Substitutions in an antibody Fv against a phage tail assembly protein

The starting design is an antibody Fv that sits against the C-terminal helical region and an N-terminal stretch of its target, a phage tail assembly protein from Chitinibacteraceae (possibly one domain of it).

Starting design: VH: QVQLVQSGAEVKKPGASVKVSCKASGYAIRDLDLNWVRQATGQGLEWMGGMWPKYGLIGYAQKFQGRVTMTTNTAISTAYMELSSLRSEDTAVYYCVRVEYIRIGNALDPKADPWGQGTLVTVSS VL: QSVLTQPPSASGTPGQRVTISCSGSSSNVGVFAVSWYQQLPGTAPKLLIYSNNKRPSGVPDRFSGSKSGTSASLAIGGLQSEDEADYYCAAESLSGELPSVFGGGTRLTVL

Target: MNQDIQFPLVVTLSKPLRFGEEDITELRLREPCAGDFRVLANPQAVLASSLDLAAELAGLPSSVLDRLNTDDTEAVVRAVNPFLFWFR

Computed backbone of the complex, before any changes:
Amino acid sequence: MNQDIQFPLVVTLSKPLRFGEEDITELRLREPCAGDFRVLANPQAVLASSLDLAAELAGLPSSVLDRLNTDDTEAVVRAVNPFLFWFR
Amino acid sequence: QVQLVQSGAEVKKPGASVKVSCKASGYAIRDLDLNWVRQATGQGLEWMGGMWPKYGLIGYAQKFQGRVTMTTNTAISTAYMELSSLRSEDTAVYYCVRVEYIRIGNALDPKADPWGQGTLVTVSS
Amino acid sequence: QSVLTQPPSASGTPGQRVTISCSGSSSNVGVFAVSWYQQLPGTAPKLLIYSNNKRPSGVPDRFSGSKSGTSASLAIGGLQSEDEADYYCAAESLSGELPSVFGGGTRLTVL
């Protein structure tokens, strides 16, 4: 119901991402606060903004998410779109 | 569980403004992702904008930027949509609707339910 | 164009099955879940289907939804006279200009 989104939002990756010497198999997205939206340089660029917000909420550099495959990119977009919807 | 009750029909002249209210019961307005959708007579549905006060989120469709303002009064659990510089093509039924996000696998999917009963705004020339 | 495409009308006889199509693109239906709304004459839209194929409580199971690629479909089995209404599909979109999009609506007539 309300308070409805349980955090962290866990996005399980179909292909692991390399970060340092570790493989990341899931993204754990914390609940956003107002400050998190400051990462959005161009909110009209919805795909880039989705990846930037997801990286911030996961505590990862945005360049790591640049290597997502198509399916995992879609999953990330769908996970954060409720918070980006408004900035367009 | 959540009910949305809107203010009554309004008749306005071109150039005026209208402010439609949407009172929520069953939940605090702060927690609701509340959207506004309008429908001209015999026409389809058109998203206007919305707000989700919990996260400090407000957004408007580009078409309405500069003419629409959406606000809340949390003390009386009421949201408002104000549309200014009215034209005859703004004649429509205006709905408030709650959007809930449901976790489905890796995604958050919207569930737009319930809808307010609608408010007819007639702009006569 | 008008972002999601639906046929403007559909018809059926009581007891039959009718389908209503909704054609989108890779930036909306292809990425995001599809919802369907029923609008009876003179009333507010009512949610029939969310998340492509899920029914909210109180919606009969003769209403079903599906999605394949960039297209979605609403099926109404066991058609009843009270199903005569307008039906709209909807989805979110990657478009920066319009984050929530609707189909043009389908007027269903029960013959």
């Amino acid at each position: 119901m309300n308070q409805d989104i349980q955090f962290p939002l866990v996005v399980t990756l179909s292909k692991p991402l390399r970060f340092g010497e570790e493989d990341i198999t899931e993204l754990r997205l914390r609940e956003p606060c107002a400050g998190d939206f400051r990462v959005l340089a161009n909110p009209q660029a919805v795909l880039a903004s989705s990846l930037d917000l997801a990286a911030e909420l996961a505590g990862l550099p945005s360049s790591v998410l640049d290597r997502l495959n198509t399916d995992d990119t879609e999953a990330v977009v769908r996970a954060v779109n409720p918070f980006l919807f408004w900035f367009r | 569980q959540v009910q949305l009750v809107q203010s009554g029909a309004e008749v306005k002249k071109p150039g005026a403004s209208v402010k439609v209210s949407c009172k929520a019961s069953g939940y605090a307005i702060r927690d609701l992702d509340l959207n506004w959708v309008r429908q001209a007579t015999g026409q389809g549905l058109e998203w206007m904008g919305g707000m989700w006060p919990k996260y400090g989120l407000i957004g408007y469709a580009q078409k309405f930027q500069g003419r629409v303002t959406m606000t809340t009064n949390t003390a009386i659990s009421t949201a408002y949509m104000e549309l200014s510089s009215l034209r005859s093509e703004d004649t429509a039924v205006y709905y408030c609707v709650r959007v809930e996000y449901i976790r489905i696998g890796n995604a958050l999917d919207p569930k737009a339910d319930p809808w307010g009963q609608g408010t007819l705004v007639t702009v006569s020339s | 164009q008008s972002v999601l495409t639906q046929p403007p009308s559909a018809s059926g006889t009581p007891g039959q099955r009718v389908t209503i199509s909704c054609s989108g693109s890779s930036s909306n239906v292809g990425v995001f879940a599809v919802s369907w709304y029923q609008q009876l004459p003179g009333t507010a839209p009512k949610l029939l289907i969310y998340s492509n194929n899920k029914r909210p409580s109180g919606v009969p199971d003769r209403f079903s939804g599906s999605k394949s690629g960039t297209s979605a479909s609403l099926a109404i089995g066991g058609l009843q006279s009270e199903d005569e209404a307008d039906y709209y599909c909807a989805a979110e979109s990657l478009s920066g200009e319009l984050p929530s999009v609707f189909g043009g609506g389908t007027r269903l007539t029960v013959l």

Every verdict on binding here, like every structure, is computed rather than measured. Binder residues are marked HC (heavy chain) or LC (light chain) and numbered sequentially along each chain; unmarked residues are the target's.

In CDR-H2, HC Trp52 and HC Leu57 rest on Phe83 and Trp86, while HC Lys54 forms a salt bridge with Glu31. CDR-H3 reaches from the strand around Val10 to Arg78 and Pro82, and the light chain meets Asn81 and Phe85. Each mutant is compared with the parent sequence, the best design so far.

1. LC Gly96, in CDR-L3, grazes Gln44 and Arg88. What does LC G96L do? Result: It is predicted to weaken binding. The leucine reaches Val46, but the backbone of LC Ser93 loses its hydrogen bond to Arg88. The loop may depend on glycine's flexibility.

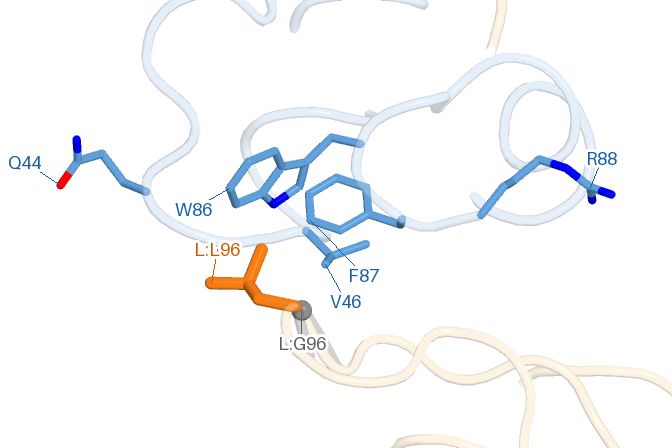
LC G96L near Gln44, Val46 and Arg88, with the old side chain gray, the new one orange and target residues blue. Throughout, dashed lines are the polar contacts of just the one model drawn; only those that persist from model to model count as bonds in the text.

2. HC Asp109, in CDR-H3, forms a salt bridge with Arg78. What follows from HC D109S? Result: Predicted binding is about the same, and the parent sequence stays. Serine makes no lasting contact, so the bridge seems to add little, perhaps because pairing charges costs them their hydration.

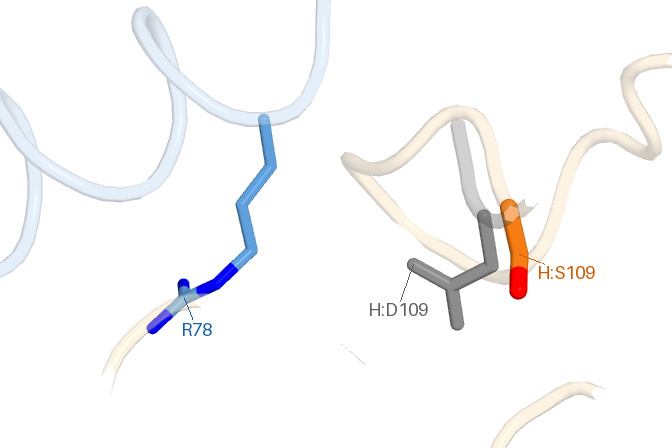
HC D109S beside Arg78.

3. HC Leu57 nestles among Phe37, Phe83, Trp86 and Phe87; HC Asn106 touches Val11 and hydrogen-bonds to the Thr12 backbone; LC Val31 skims Glu74, Val77 and Arg78. How do HC L57I, HC N106F and LC V31Y fare together? Result: They are predicted to diminish binding greatly. The mutant cannot be placed reliably on the target, so contacts offer no explanation.

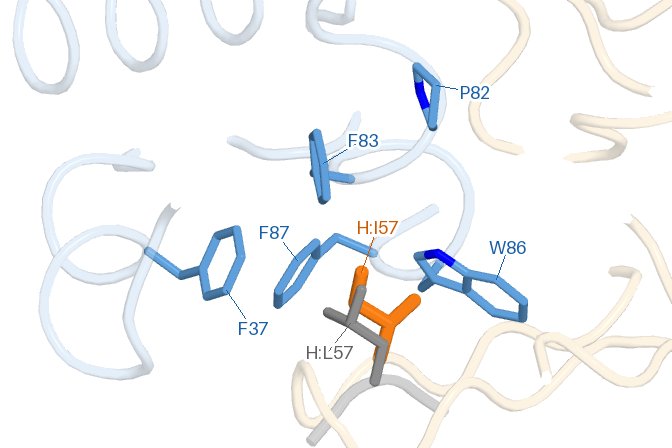
HC L57I, overlaid on the parent sequence's pose, near Phe37, Phe83, Trp86 and Phe87.

4. HC Gly59 brushes Trp86, LC Ser95 brushes Arg88, and LC Ser100 lies against Phe85. What happens with HC G59Q, LC S95Y and LC S100T? Result: This set is predicted to weaken binding sharply, leaving the pose uncertain. Every side chain grows, so crowding is plausible, but no single substitution can be blamed.

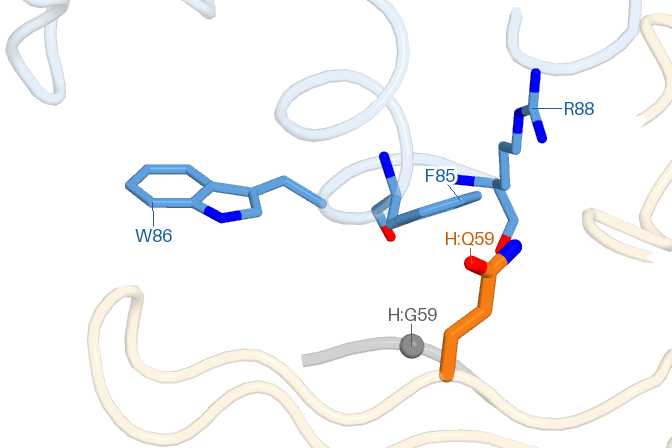
HC G59Q near Phe85, Trp86 and Arg88.

5. HC Leu57 occupies the aromatic patch, HC Gly59 borders Trp86, and LC Gly30 has no stable contact. What of HC L57P, HC G59S and LC G30V? Result: Binding is predicted to diminish steeply, and no trustworthy pose emerges. Proline or the loss of glycines could distort the loops.

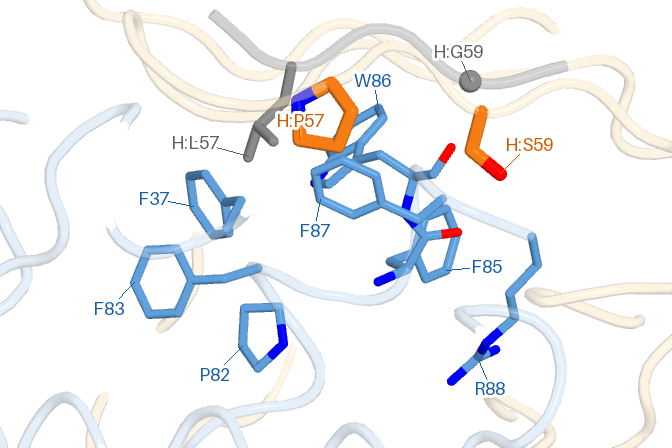
HC L57P and HC G59S, overlaid on the parent sequence's pose, near Phe37, Phe83 and Trp86.

6. HC Leu108, in CDR-H3, contacts Ile5, Leu9 and Pro82 and shares a backbone hydrogen bond with Arg78. How does HC L108I compare? Result: The isomer is predicted to weaken binding. It keeps Leu9 and Pro82 and adds Ala79, but gives up Ile5 and the hydrogen bond. Lost reach toward Ile5 may be the cost.

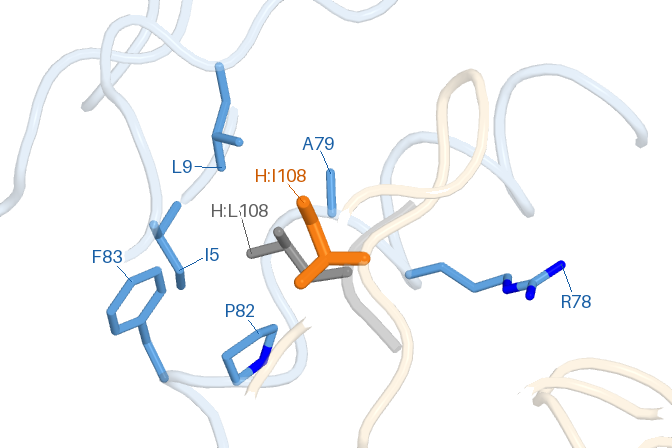
HC L108I among Ile5, Leu9, Ala79 and Pro82.

7. HC Leu57 sits against Phe37, Phe83, Trp86 and Phe87. What does HC L57I do alone? Result: It is predicted to diminish binding. Isoleucine only grazes Phe83 and Trp86, and HC Asn106 loses its bond to Thr12. Branching next to the backbone probably fits these rings poorly.

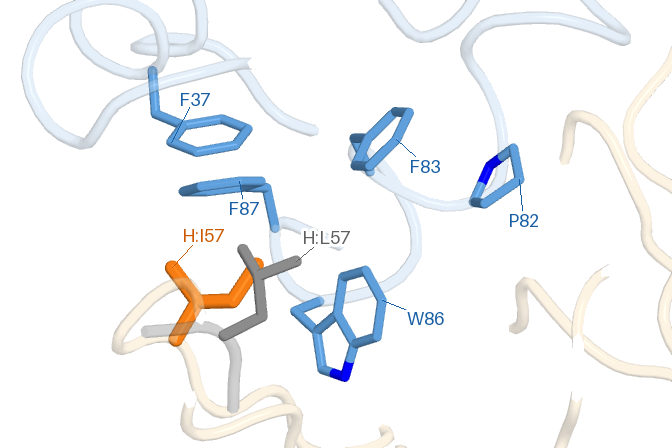
HC L57I facing Phe37, Phe83, Trp86 and Phe87.

8. In CDR-L3, LC Gly96 skims Gln44 and Arg88, while LC Pro99 and LC Ser100 touch Phe85. What comes of LC G96R, LC P99L and LC S100T? Result: Together they are predicted to weaken binding. Arginine reaches Pro43 and Gln44 and leucine keeps Phe85, but threonine and LC Glu92 lose that ring. A reshaped loop may cover it less well.

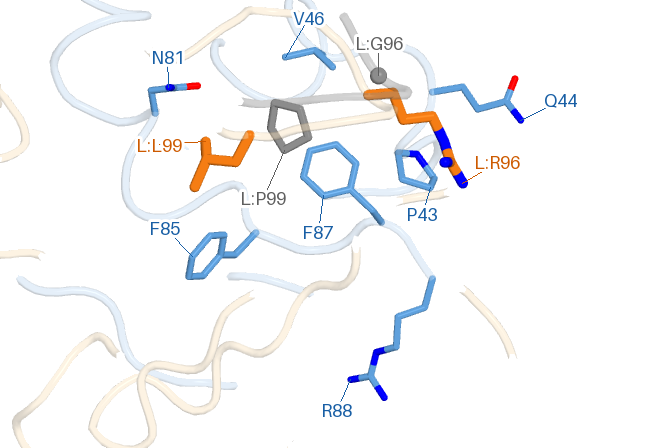
LC G96R and LC P99L near Pro43, Gln44 and Phe85.

9. HC Arg103, in CDR-H3, touches Val10 and hydrogen-bonds to its backbone; LC Val29 and LC Leu98 lack lasting contacts. What do HC R103K, LC V29I and LC L98N do? Result: They are predicted to strengthen binding, and this mutant becomes the parent sequence. Lysine keeps the Val10 interactions and adds Leu9, and HC Asn106 gains Ala75, although LC Ser93 and LC Ser100 lose contacts. A closer CDR-H3 fit may help, but no substitution is isolated.

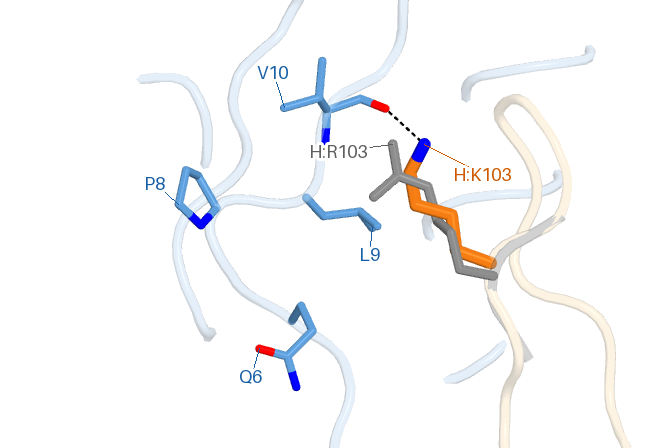
HC R103K alongside Leu9 and Val10.

10. HC Tyr55, in CDR-H2, hydrogen-bonds to Glu31 and leans on it, Pro32 and Phe83. What is the effect of HC Y55M? Result: Binding is predicted to diminish. Methionine retains Pro32 and Phe83 but not Glu31, suggesting that tyrosine's hydroxyl-bearing ring suits this partly polar edge.

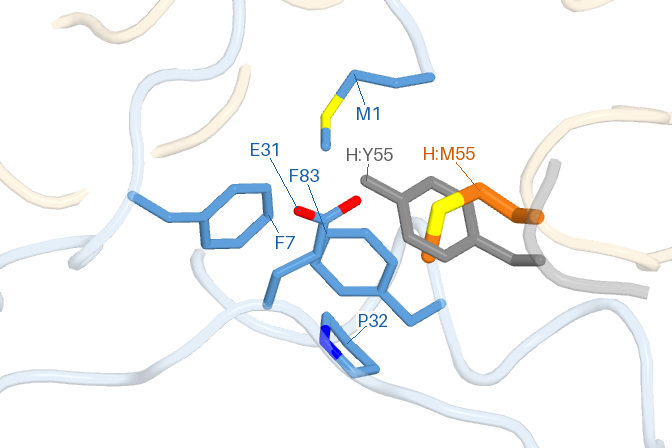
HC Y55M near Glu31, Pro32 and Phe83.

11. LC Val31, in CDR-L1, now hydrogen-bonds to Arg78 through its own backbone. How does LC V31F fare? Result: It is predicted to boost binding and joins the parent sequence. The bond persists, and the ring lies across Glu74, Val77 and Arg78, probably burying the valine and the nonpolar stems of its charged neighbors.

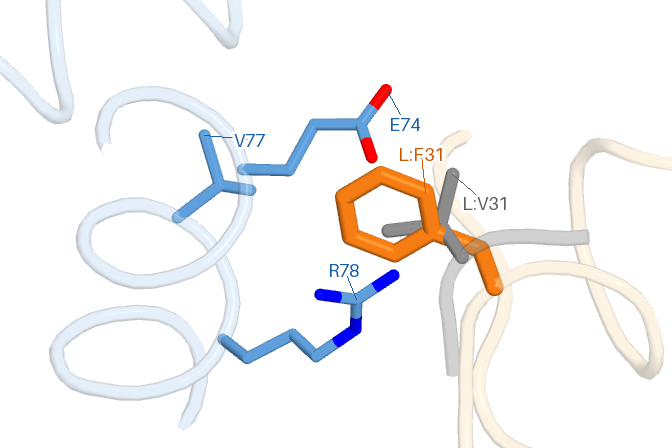
LC V31F beside Glu74, Val77 and Arg78.

12. HC Gly50 grazes Trp86, HC Tyr55 hydrogen-bonds to Glu31, and LC Ser95 grazes Arg88. What about HC G50E, HC Y55F and LC S95N? Result: The combination is predicted to weaken binding severely. Phenylalanine adds Trp86 but cannot hydrogen-bond to Glu31, and HC Lys54 switches its salt bridge to Asp4. Glutamate meets Phe85, which HC Trp47 loses, while asparagine finds no partner. Both the lost Glu31 bonds and a charge beside aromatic rings could contribute.

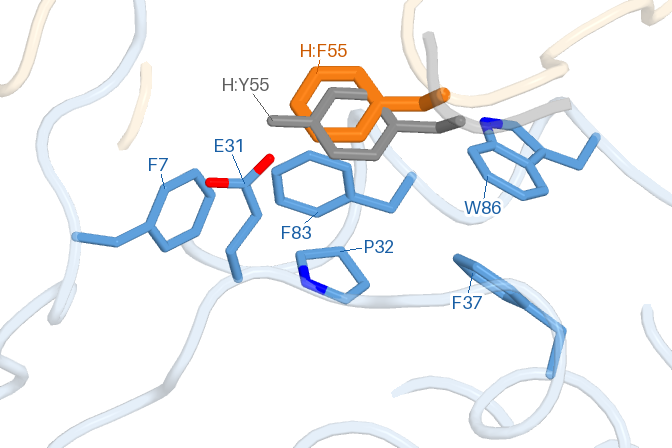
HC Y55F near Glu31, Pro32, Phe83 and Trp86.

13. HC Asp33, in CDR-H1, abuts Trp86; HC Leu34 and HC Ala112 make no stable contact. What follows from HC D33A, HC L34I and HC A112L? Result: They are predicted to strengthen binding, and all are carried forward. Alanine still touches Trp86, while the other two remain off the target. Elsewhere LC Glu92 gains Phe85, LC Pro99 gains Arg88, and HC Asp31 nears the like-charged Asp4. Removing a charge beside Trp86 may help, as may indirect changes in loop shape.

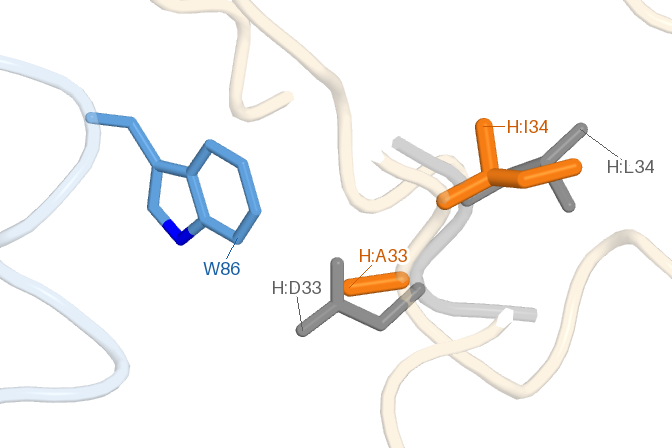
HC D33A and HC L34I with Trp86.

14. HC Leu57 fills the aromatic patch, LC Phe31 covers Glu74, Val77 and Arg78, and LC Gly96 brushes Arg88. How do HC L57V, LC F31G and LC G96R compare? Result: Binding is predicted to diminish greatly. Valine loses Phe37 and Phe83, and glycine keeps only the backbone bond to Arg78. Arginine's new hydrogen bond to Gln44 apparently cannot offset the lost packing.

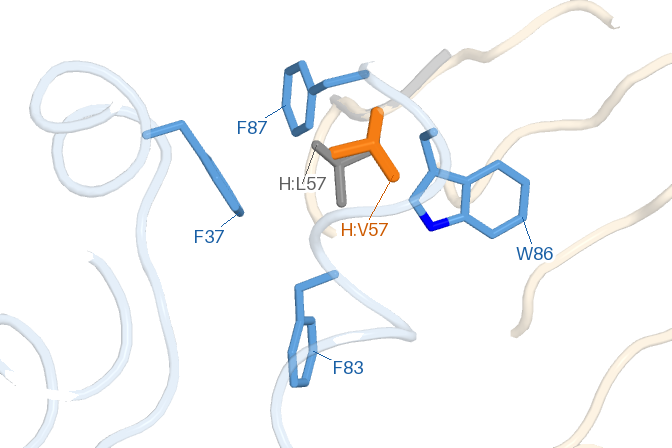
HC L57V near Phe37, Phe83, Trp86 and Phe87.

15. HC Asp31 lies near Asp4, HC Ile58 skims Trp86, and LC Leu94 skims Val46 and Val77. What do HC D31Y, HC I58F and LC L94V do? Result: They are predicted to leave binding essentially unchanged and are not kept. Tyrosine rests on Asp4, valine meets Val46, and phenylalanine only brushes Trp86. These peripheral changes may matter little, or cancel out.

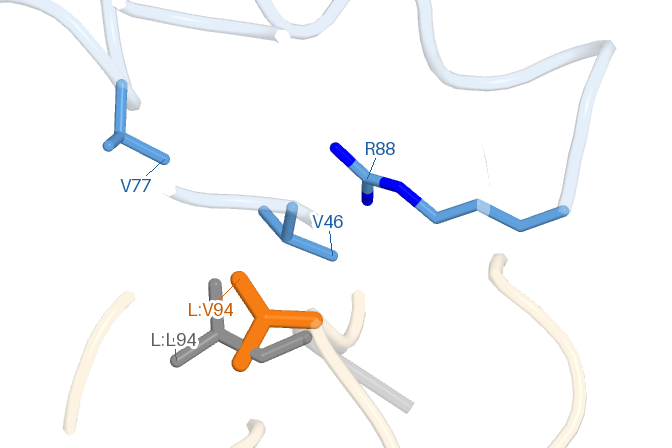
LC L94V near Val46, Val77 and Arg88.

16. HC Leu108 still touches Ile5, Leu9 and Pro82 and bonds to the Arg78 backbone. What happens with HC L108V? Result: Predicted binding holds about level, so leucine stays. Valine loses the hydrogen bond and adds Ala79, as isoleucine does, but retains Ile5. That hints that nonpolar contact matters more here than the bond.

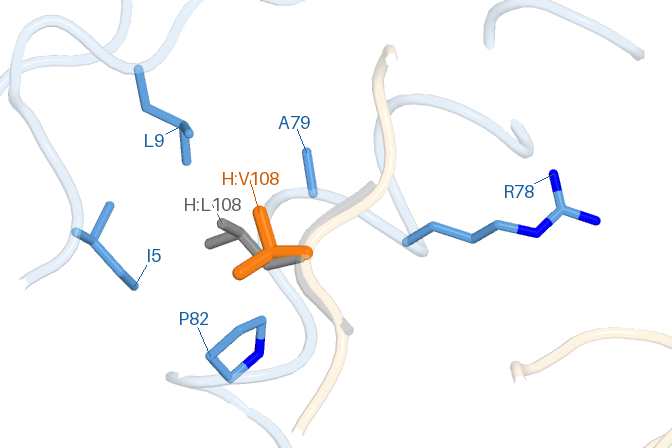
HC L108V among Ile5, Leu9, Ala79 and Pro82.

17. HC Ile58 grazes Trp86, HC Arg98 grazes Gln3, and HC Tyr101 lies on Ile5 and Pro82. What comes of HC I58V, HC R98I and HC Y101V? Result: They are predicted to weaken binding drastically. The first two positions lose their faint contacts, while HC Val101 keeps tyrosine's partners. The contacts do not explain so large a drop.

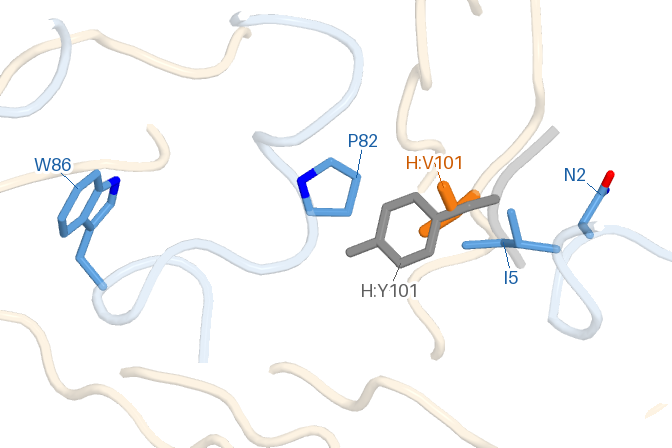
HC Y101V near Ile5 and Pro82.

18. HC Met51 brushes Trp86, HC Leu108 spans Ile5, Leu9 and Pro82, and LC Gly96 brushes Arg88. How do HC M51I, HC L108K and LC G96D fare? Result: This mutant is predicted to diminish binding. Isoleucine still skims Trp86, aspartate has no partner, and the new lysine keeps only Pro82. HC Lys103 also loses Leu9 and its bond to Val10. A charge in this nonpolar site is a plausible contributor.

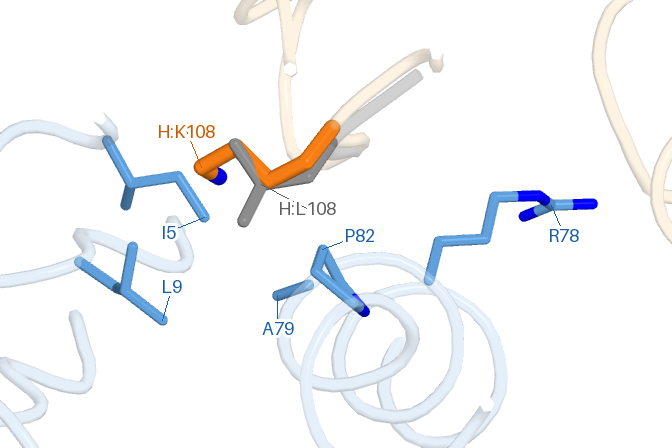
HC L108K near Ile5, Leu9 and Pro82.

The best design overall is mutant 13, carrying HC D33A, HC L34I, HC R103K, HC A112L, LC V29I, LC V31F and LC L98N. Together these are predicted to strengthen binding greatly over the start.

Final design: VH: QVQLVQSGAEVKKPGASVKVSCKASGYAIRDLAINWVRQATGQGLEWMGGMWPKYGLIGYAQKFQGRVTMTTNTAISTAYMELSSLRSEDTAVYYCVRVEYIKIGNALDPKLDPWGQGTLVTVSS VL: QSVLTQPPSASGTPGQRVTISCSGSSSNIGFFAVSWYQQLPGTAPKLLIYSNNKRPSGVPDRFSGSKSGTSASLAIGGLQSEDEADYYCAAESLSGENPSVFGGGTRLTVL

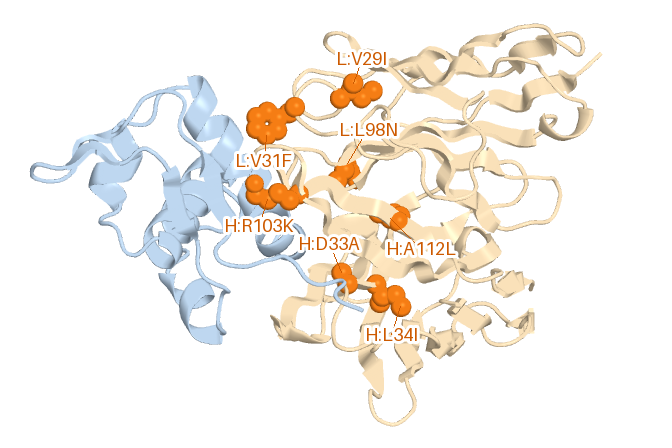
The final complex, with the target pale blue, the binder pale orange and side chains that differ from the start as orange spheres.

For this target, the predictions favor closely fitted nonpolar contact with polar bonds at its edges. The aromatic patch is held by HC Trp52 and HC Leu57, where even isoleucine falls short. HC Tyr101 and HC Leu108 cover Ile5 and Pro82, with valine tolerated at HC 108. Phenylalanine at LC 31, lying along the helix, is the only gain traced to a single substitution. At the edges, the favored design keeps HC Lys54 and HC Tyr55 on Glu31, hydrogen-bonding side chains at HC 103 and HC 106 along the strand, and CDR-L3 against Asn81 and Phe85.

The predictions disfavor beta-branching at HC 57, isoleucine at HC 108, and replacing HC Tyr55 or LC Gly96. On the less direct evidence of combined substitutions, they also favor keeping charge away from HC 33, HC 50 and HC 108, which face the target's nonpolar surface.